Side-chain swaps in a nanobody against Leptospira 4a-hydroxytetrahydrobiopterin dehydratase

The target was 4a-hydroxytetrahydrobiopterin dehydratase from Leptospira.

Target sequence: MDPSELERIKKRIPSGWEIVSPEEIPVLEKTFHFTSYRSAVEFVNALAAIAEKMDHHPDLILRYNTVKVEVTTHSKKAITELDLSFVEKTEEVFLAL

Starting nanobody, numbered sequentially: QVQLVESVGGLVQPGDSLRLSCAASGPTEGIFAVAWFRQVPGKEREFVSHIMDVGYANYADSVEGRFTISRDSAKRTVYLQMNTLAPEDTAAYYCAAALNPRGRLKDVDAYDSWGQGTLVTVSS

Structure prediction before any mutation:
Amino acid sequence: MDPSELERIKKRIPSGWEIVSPEEIPVLEKTFHFTSYRSAVEFVNALAAIAEKMDHHPDLILRYNTVKVEVTTHSKKAITELDLSFVEKTEEVFLAL
Amino acid sequence: QVQLVESVGGLVQPGDSLRLSCAASGPTEGIFAVAWFRQVPGKEREFVSHIMDVGYANYADSVEGRFTISRDSAKRTVYLQMNTLAPEDTAAYYCAAALNPRGRLKDVDAYDSWGQGTLVTVSS
Repeated sequence: MDPSELERIKKRIPSGWEIVSPEEIPVLEKTFHFTSYRSAVEFVNALAAIAEKMDHHPDLILRYNTVKVEVTTHSKKAITELDLSFVEKTEEVFLAL
Repeated sequence: QVQLVESVGGLVQPGDSLRLSCAASGPTEGIFAVAWFRQVPGKEREFVSHIMDVGYANYADSVEGRFTISRDSAKRTVYLQMNTLAPEDTAAYYCAAALNPRGRLKDVDAYDSWGQGTLVTVSS
């Protein structure tokens, strides 16, 4: 991903998200914290609903009271508008649960 | 302004089922979530269930497994199927709509519009 595209994306992502590039594919990543495992599971299920509606699926790592969310467009080896939309929806859902 | 109209409730016996509907009108395109709350006289409104625009549904522990919330987007209507009703389910049931995410959907403060309420009585 070229530097100008990366800078444009950085200006659009919500607070707390980072861009990481494992295997040179840029990925949007954030870890969310919860007061209980049950709350974390509810968050995972809500994100699954977003993923199915958008036909765009993140990697989710559920631990006792955290969920790490990683999203990218593998077919493009890049962060696309689908990823940005997913991240925005994720934040809306986190606020609502 | 979004307006919500609940279906007529009823008087039923323990173990019966009842289906409530909540028809939405007005500028409904921005509805983020629709919920059902219930209230027994003298108590605060209690969360029953919500369904988000993305399709995720959630339930209070006291009704999970017995109640099902669903949505018919073409009719702009949300339903609450209430099975295995018990006397403790007796309450006024209200539907509510949230137009923007601004708080937890289990809290009454998340909701912008409310129906007038409909009474469900389960005989004791």

All structures and binding effects described here were predicted by computation, and none was measured in the laboratory.

The first candidate made two swaps in the binder's CDR3, P to G at position 101 and R to Q at 102. P101 had rested against target E92, and R102 had grazed target L95. Introducing the pair lowered predicted affinity. G101 only skimmed E92, L95 and A96, and Q102 found no lasting contact. Glycine may have loosened the loop, though either swap could have been responsible.

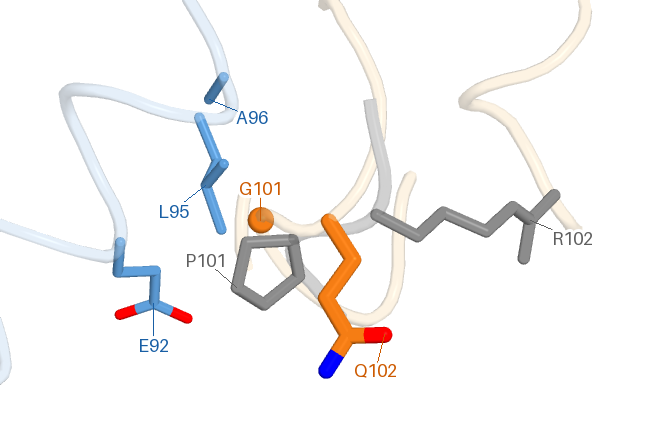
P to G at 101 and R to Q at 102, with old side chains gray, new ones orange, and target E92, L95 and A96 blue. Each close-up shows one of several predicted models, with close polar atoms joined by dashes; only those that persist from model to model count as bonds in the text.

Next came Y to R at position 56 in CDR2, where the ring had lain against target N45 and A46. All told, this variant was predicted to bind far more weakly. It could not be placed reliably, perhaps because a flexible, charged chain replaced a flat ring on a helix surface.

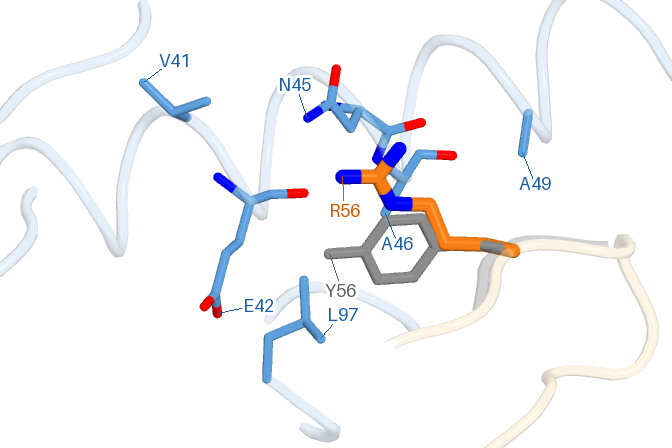
Y to R at 56, overlaid on the earlier pose, near target N45, A46 and L97.

In CDR3, R to P at position 104 replaced a residue that had leaned on target L97 and hydrogen-bonded to its backbone. In the model, this appeared to enhance binding, and the candidate became the working design. Proline lost the hydrogen bond and only brushed L95, A96 and L97, so contacts did not explain the gain. Its ring may have held the loop in a suitable shape.

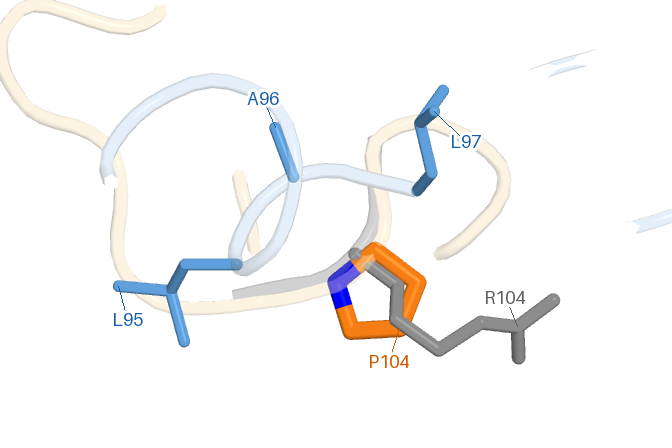
R to P at 104, beside target L95, A96 and L97.

That lightly touching proline was then exchanged, P to W at position 104. Introducing tryptophan sharply lowered predicted affinity. No dependable binding arrangement emerged, and the likely causes were added bulk and the loss of proline's backbone restraint.

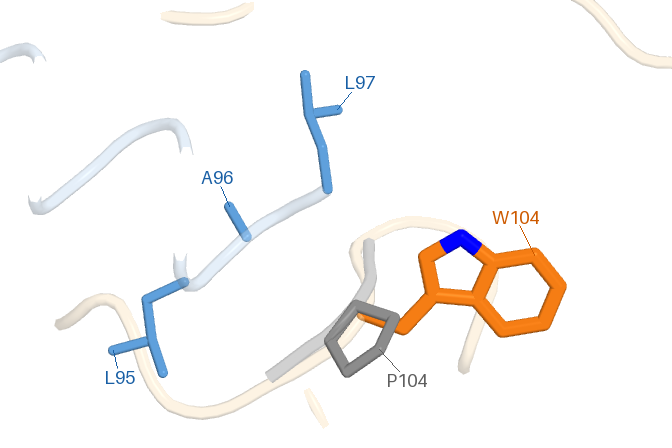
P to W at 104, beside target L95, A96 and L97.

The next candidate combined A to T at position 57 in CDR2 with D to Y at 107 in CDR3, neither of which had touched the target consistently. This variant was computed to bind more strongly and became the working design. The new residues made no lasting contact either, but binder M52 gained target V93 and binder Y56 gained target L97, while binder D61 lost its salt bridge to target R38. One or both swaps may have reseated the loops indirectly.

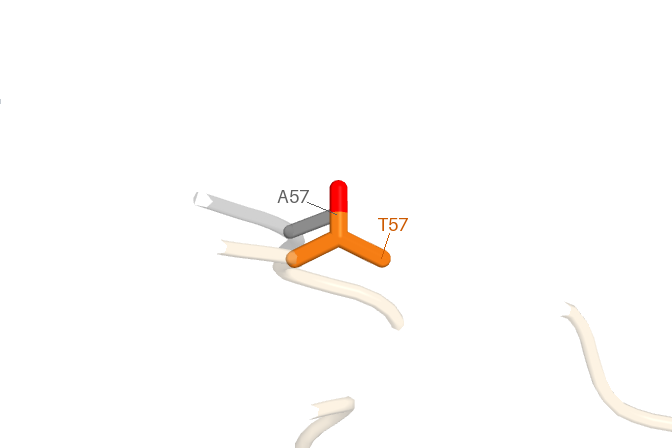
A to T at 57, with no target residue close enough to draw.

G to S at position 30 altered a CDR1 residue with no regular target contact. Modeled binding appeared essentially unaffected, and the swap was not kept. Serine also stayed clear of the target, which probably explained the indifference.

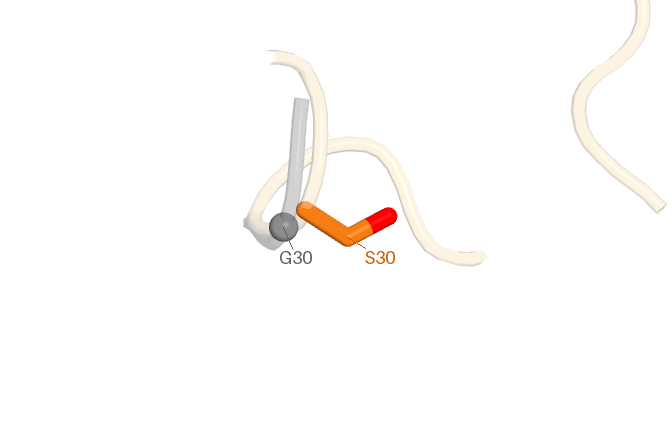
G to S at 30, with no target residue close enough to draw.

V to Q at position 54 changed a CDR2 side chain nestled against target A49, I50 and K89. Introducing glutamine greatly reduced predicted affinity and left the complex poorly defined. A longer, polar chain presumably fitted badly where compact valine had met greasy surface.

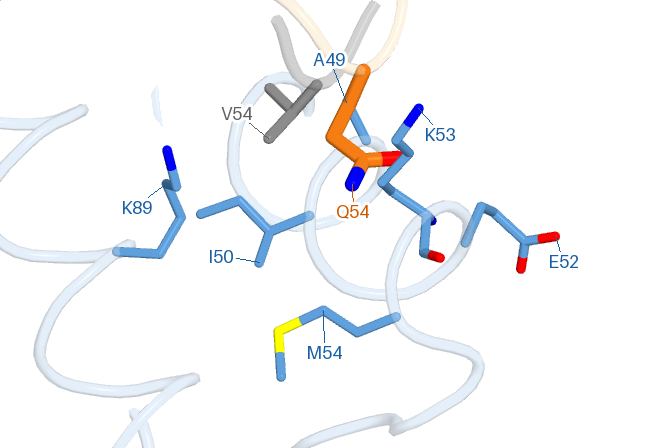
V to Q at 54, overlaid on the earlier pose, near target A49, I50 and K89.

Y to I at position 56 was then paired with L to I at 105. Y56 had spanned target N45, A46 and L97, while L105 in CDR3 had touched target A96 and shared a backbone hydrogen bond with it. The variant was expected to bind much more weakly, and its placement was uncertain. Both sites stayed hydrophobic, suggesting that shape mattered at one or both.

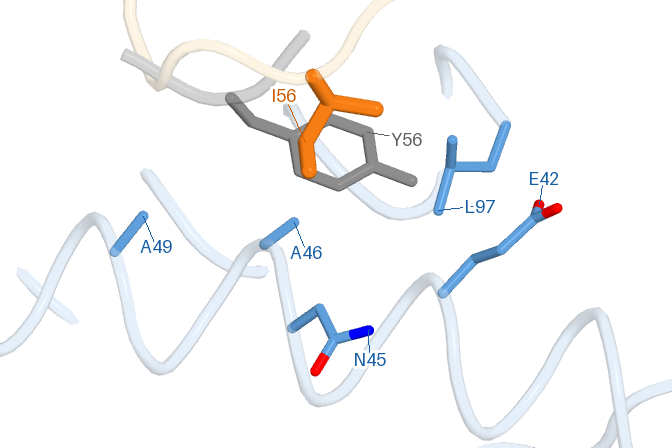
Y to I at 56, near target N45, A46 and L97.

Another pair was F to M at position 32 and L to W at 105. F32 in CDR1 had covered target E92 and A96, the latter shared with L105. Together the swaps appeared to impair modeled binding severely, with no convincing pose. Losing the ring at 32 or crowding 105 could each have disturbed the fit around A96.

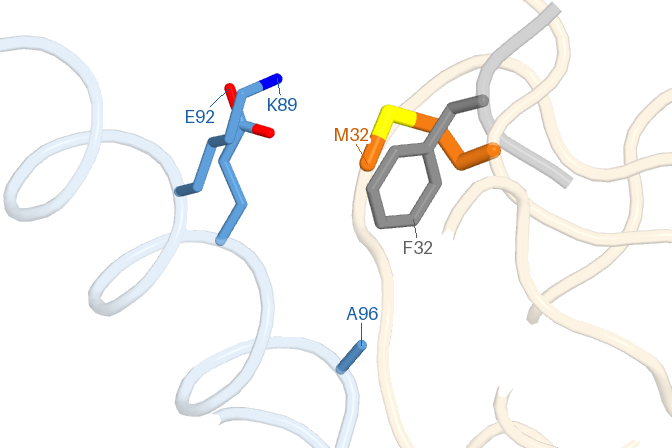
F to M at 32, near target K89, E92 and A96.

F to A at position 32 came with V to R at 54, changing the residues against target E92 and A96 and against A49, I50 and K89, respectively. Introducing both cut predicted affinity steeply, and the binder found no clear seat. Alanine removed a broad contact surface, and arginine would have brought positive charge near target K53 and K89, but their effects could not be separated.

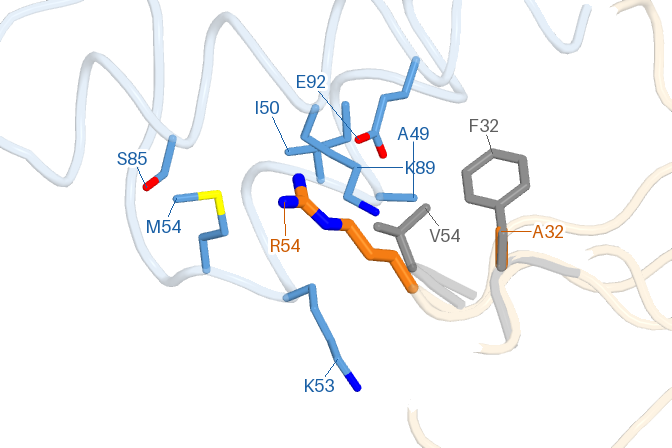
V to R at 54 and F to A at 32, overlaid on the earlier pose, near target I50, K53, K89 and E92.

Y to L at position 56 and P to N at 104 replaced two residues that by now both lay against target L97, the tyrosine also reaching N45 and A46. All told, predicted binding was far weaker, with no trustworthy model of the complex. The missing aromatic ring, a freer CDR3 backbone or both may have been to blame.

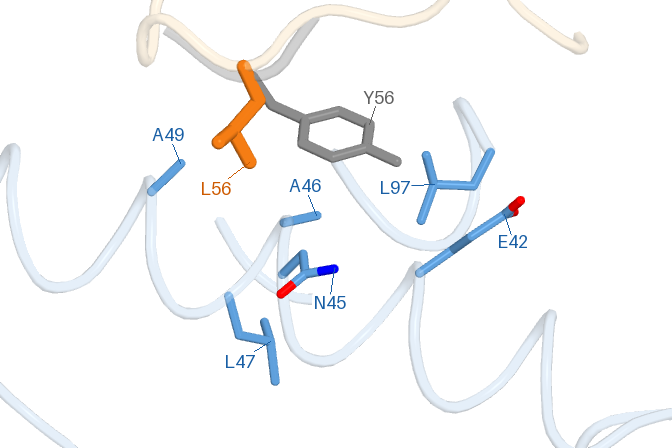
Y to L at 56, overlaid on the earlier pose, near target N45, A46 and L97.

L to G at position 105 tested the leucine on target A96 by itself. In the model, this appeared to impair binding greatly. The backbone hydrogen bond survived, but the packing against A96 vanished, and binder M52 lost target L97. The bond was apparently not enough without leucine's side chain and its steadier backbone.

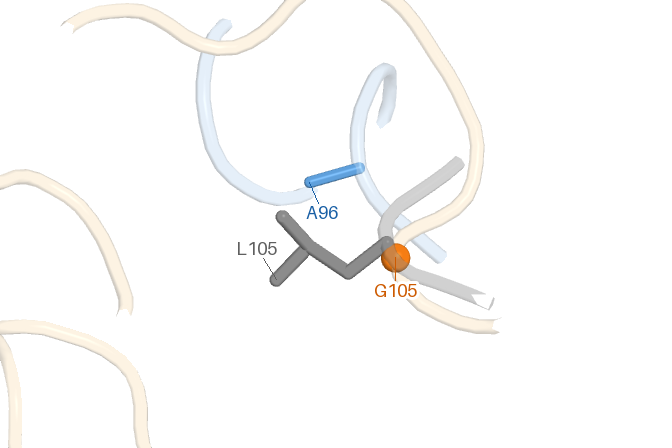
L to G at 105, beside target A96.

Y to E at position 56 put an acid in place of the ring across target N45, A46 and L97. Introducing it lowered predicted affinity drastically and left the pose unresolved. Nearby target E42 might have repelled it, but since arginine had also fared badly, loss of the ring was the simpler explanation.

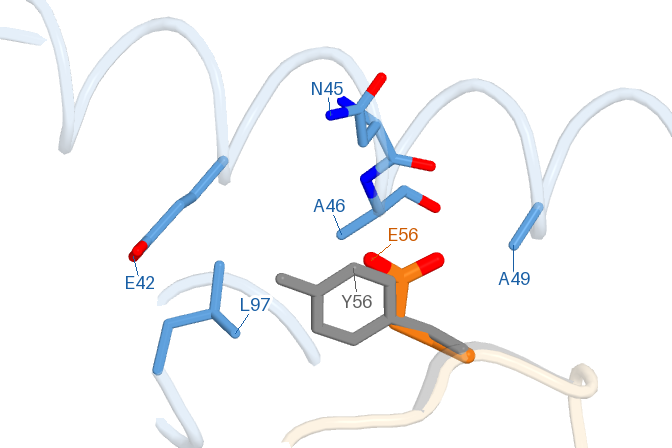
Y to E at 56, overlaid on the earlier pose, near target E42, N45, A46 and L97.

N to K at position 58 in CDR2 was combined with R to K at 102. N58 had held no regular contact, and R102 had just reached target L95. This variant was predicted to bind more strongly and became the working design. K58 formed a salt bridge with target E42, while K102 still only grazed L95. The new charge pair was the likelier cause, although it was never tested alone.

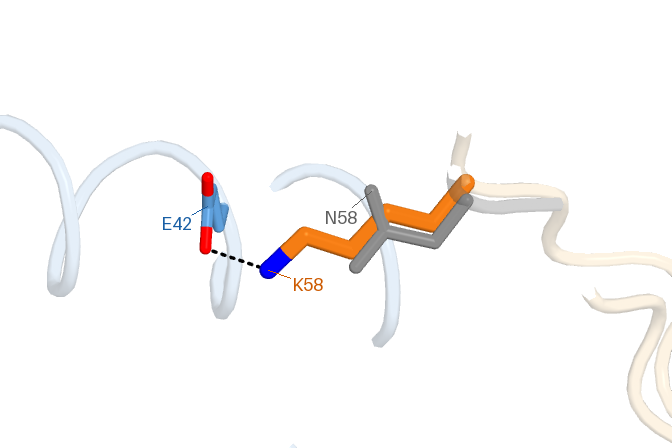
N to K at 58, beside target E42.

D to H at position 53 in CDR2 accompanied L to I at 105. D53 had formed a salt bridge with target K89, and L105 had held A96. The pair appeared to weaken modeled binding markedly. I105 kept both interactions with A96, but H53 lay against target K53 with no salt bridge. Binder M52 lost V93, and binder V54 lost A49 and K89. This suggested that CDR2 had slipped without its acid, though isoleucine could have contributed.

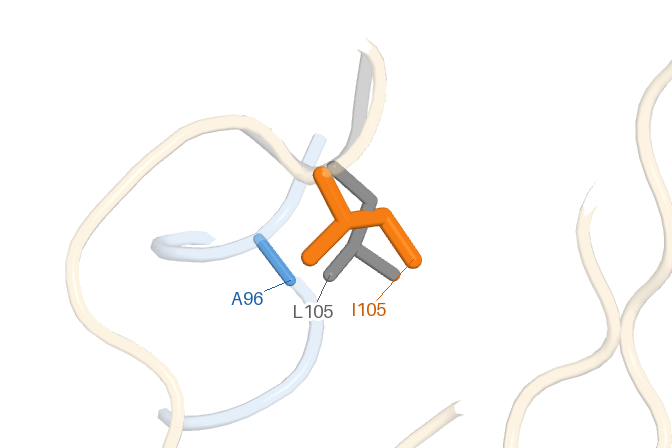
L to I at 105, beside target A96.

Y to I at position 56 returned, now with P to V at 101. The tyrosine had touched target N45, A46 and L97, and the proline E92. Introducing the two lowered predicted affinity substantially. I56 met A46 and A49 but missed N45 and L97, while V101 kept E92 and added L95. Binder M52 lost V93 and A96, and the D53 bridge to target K89 broke. Isoleucine seemed too short to do the ring's job, though valine's share was unknown.

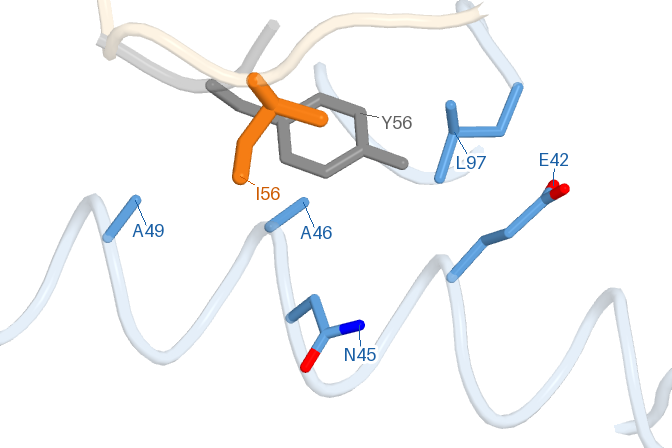
Y to I at 56, near target N45, A46, A49 and L97.

G to Q at position 55 in CDR2 was joined by P to M at 104. G55 had skimmed target A49, and P104 had rested on L97. This variant was computed to bind much more weakly and settled into no reliable position. Glutamine may have strained a turn suited to glycine, or methionine may have relaxed CDR3.

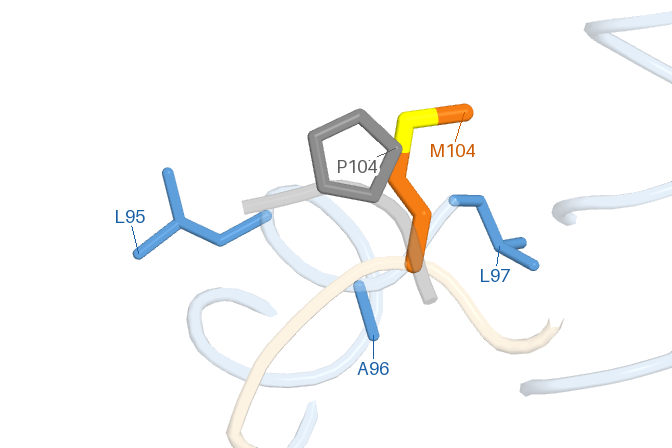
P to M at 104, beside target L95, A96 and L97.

The best design overall carried five swaps: A to T at 57, N to K at 58, R to K at 102, R to P at 104 and D to Y at 107. It was predicted to bind far better than the starting nanobody, with moderate confidence in the modeled interface.

Final sequence: QVQLVESVGGLVQPGDSLRLSCAASGPTEGIFAVAWFRQVPGKEREFVSHIMDVGYTKYADSVEGRFTISRDSAKRTVYLQMNTLAPEDTAAYYCAAALNPKGPLKYVDAYDSWGQGTLVTVSS

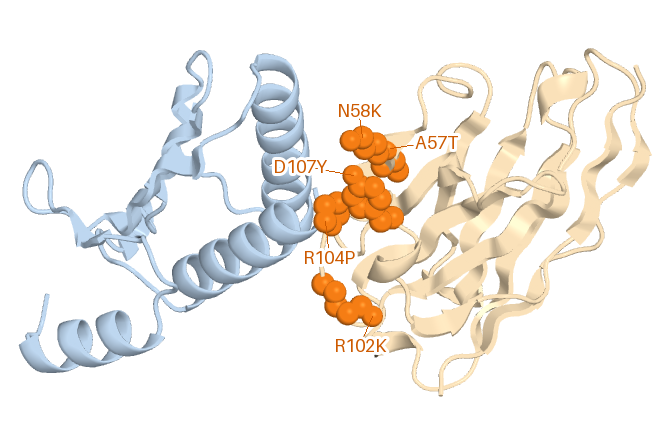
The final complex, with the target pale blue, the binder pale orange and the changed side chains as orange spheres.

For this target, the predictions favored closely fitted, mostly nonpolar contacts with two helices and the terminal L97. On the binder, that meant aromatic Y56 across N45, A46 and L97, compact V54 against A49 and I50, and L105 against A96 with its backbone hydrogen bond. Proline was preferred at 104. F32 and P101 covered target E92, though they were changed only in pairs, and M52, never swapped, met V93 and A96.

Around this core, the favored design matched opposite charges: binder D53 with target K89, K58 with E42, and D61 with R38, a bridge present again in the final model. The predictions argued against replacing the ring at 56, putting long polar chains at 54, adding bulk at 104 or stripping the side chain from 105. Positions with little or no initial contact, such as 57, 58, 102 and 107, appeared to offer more room for change.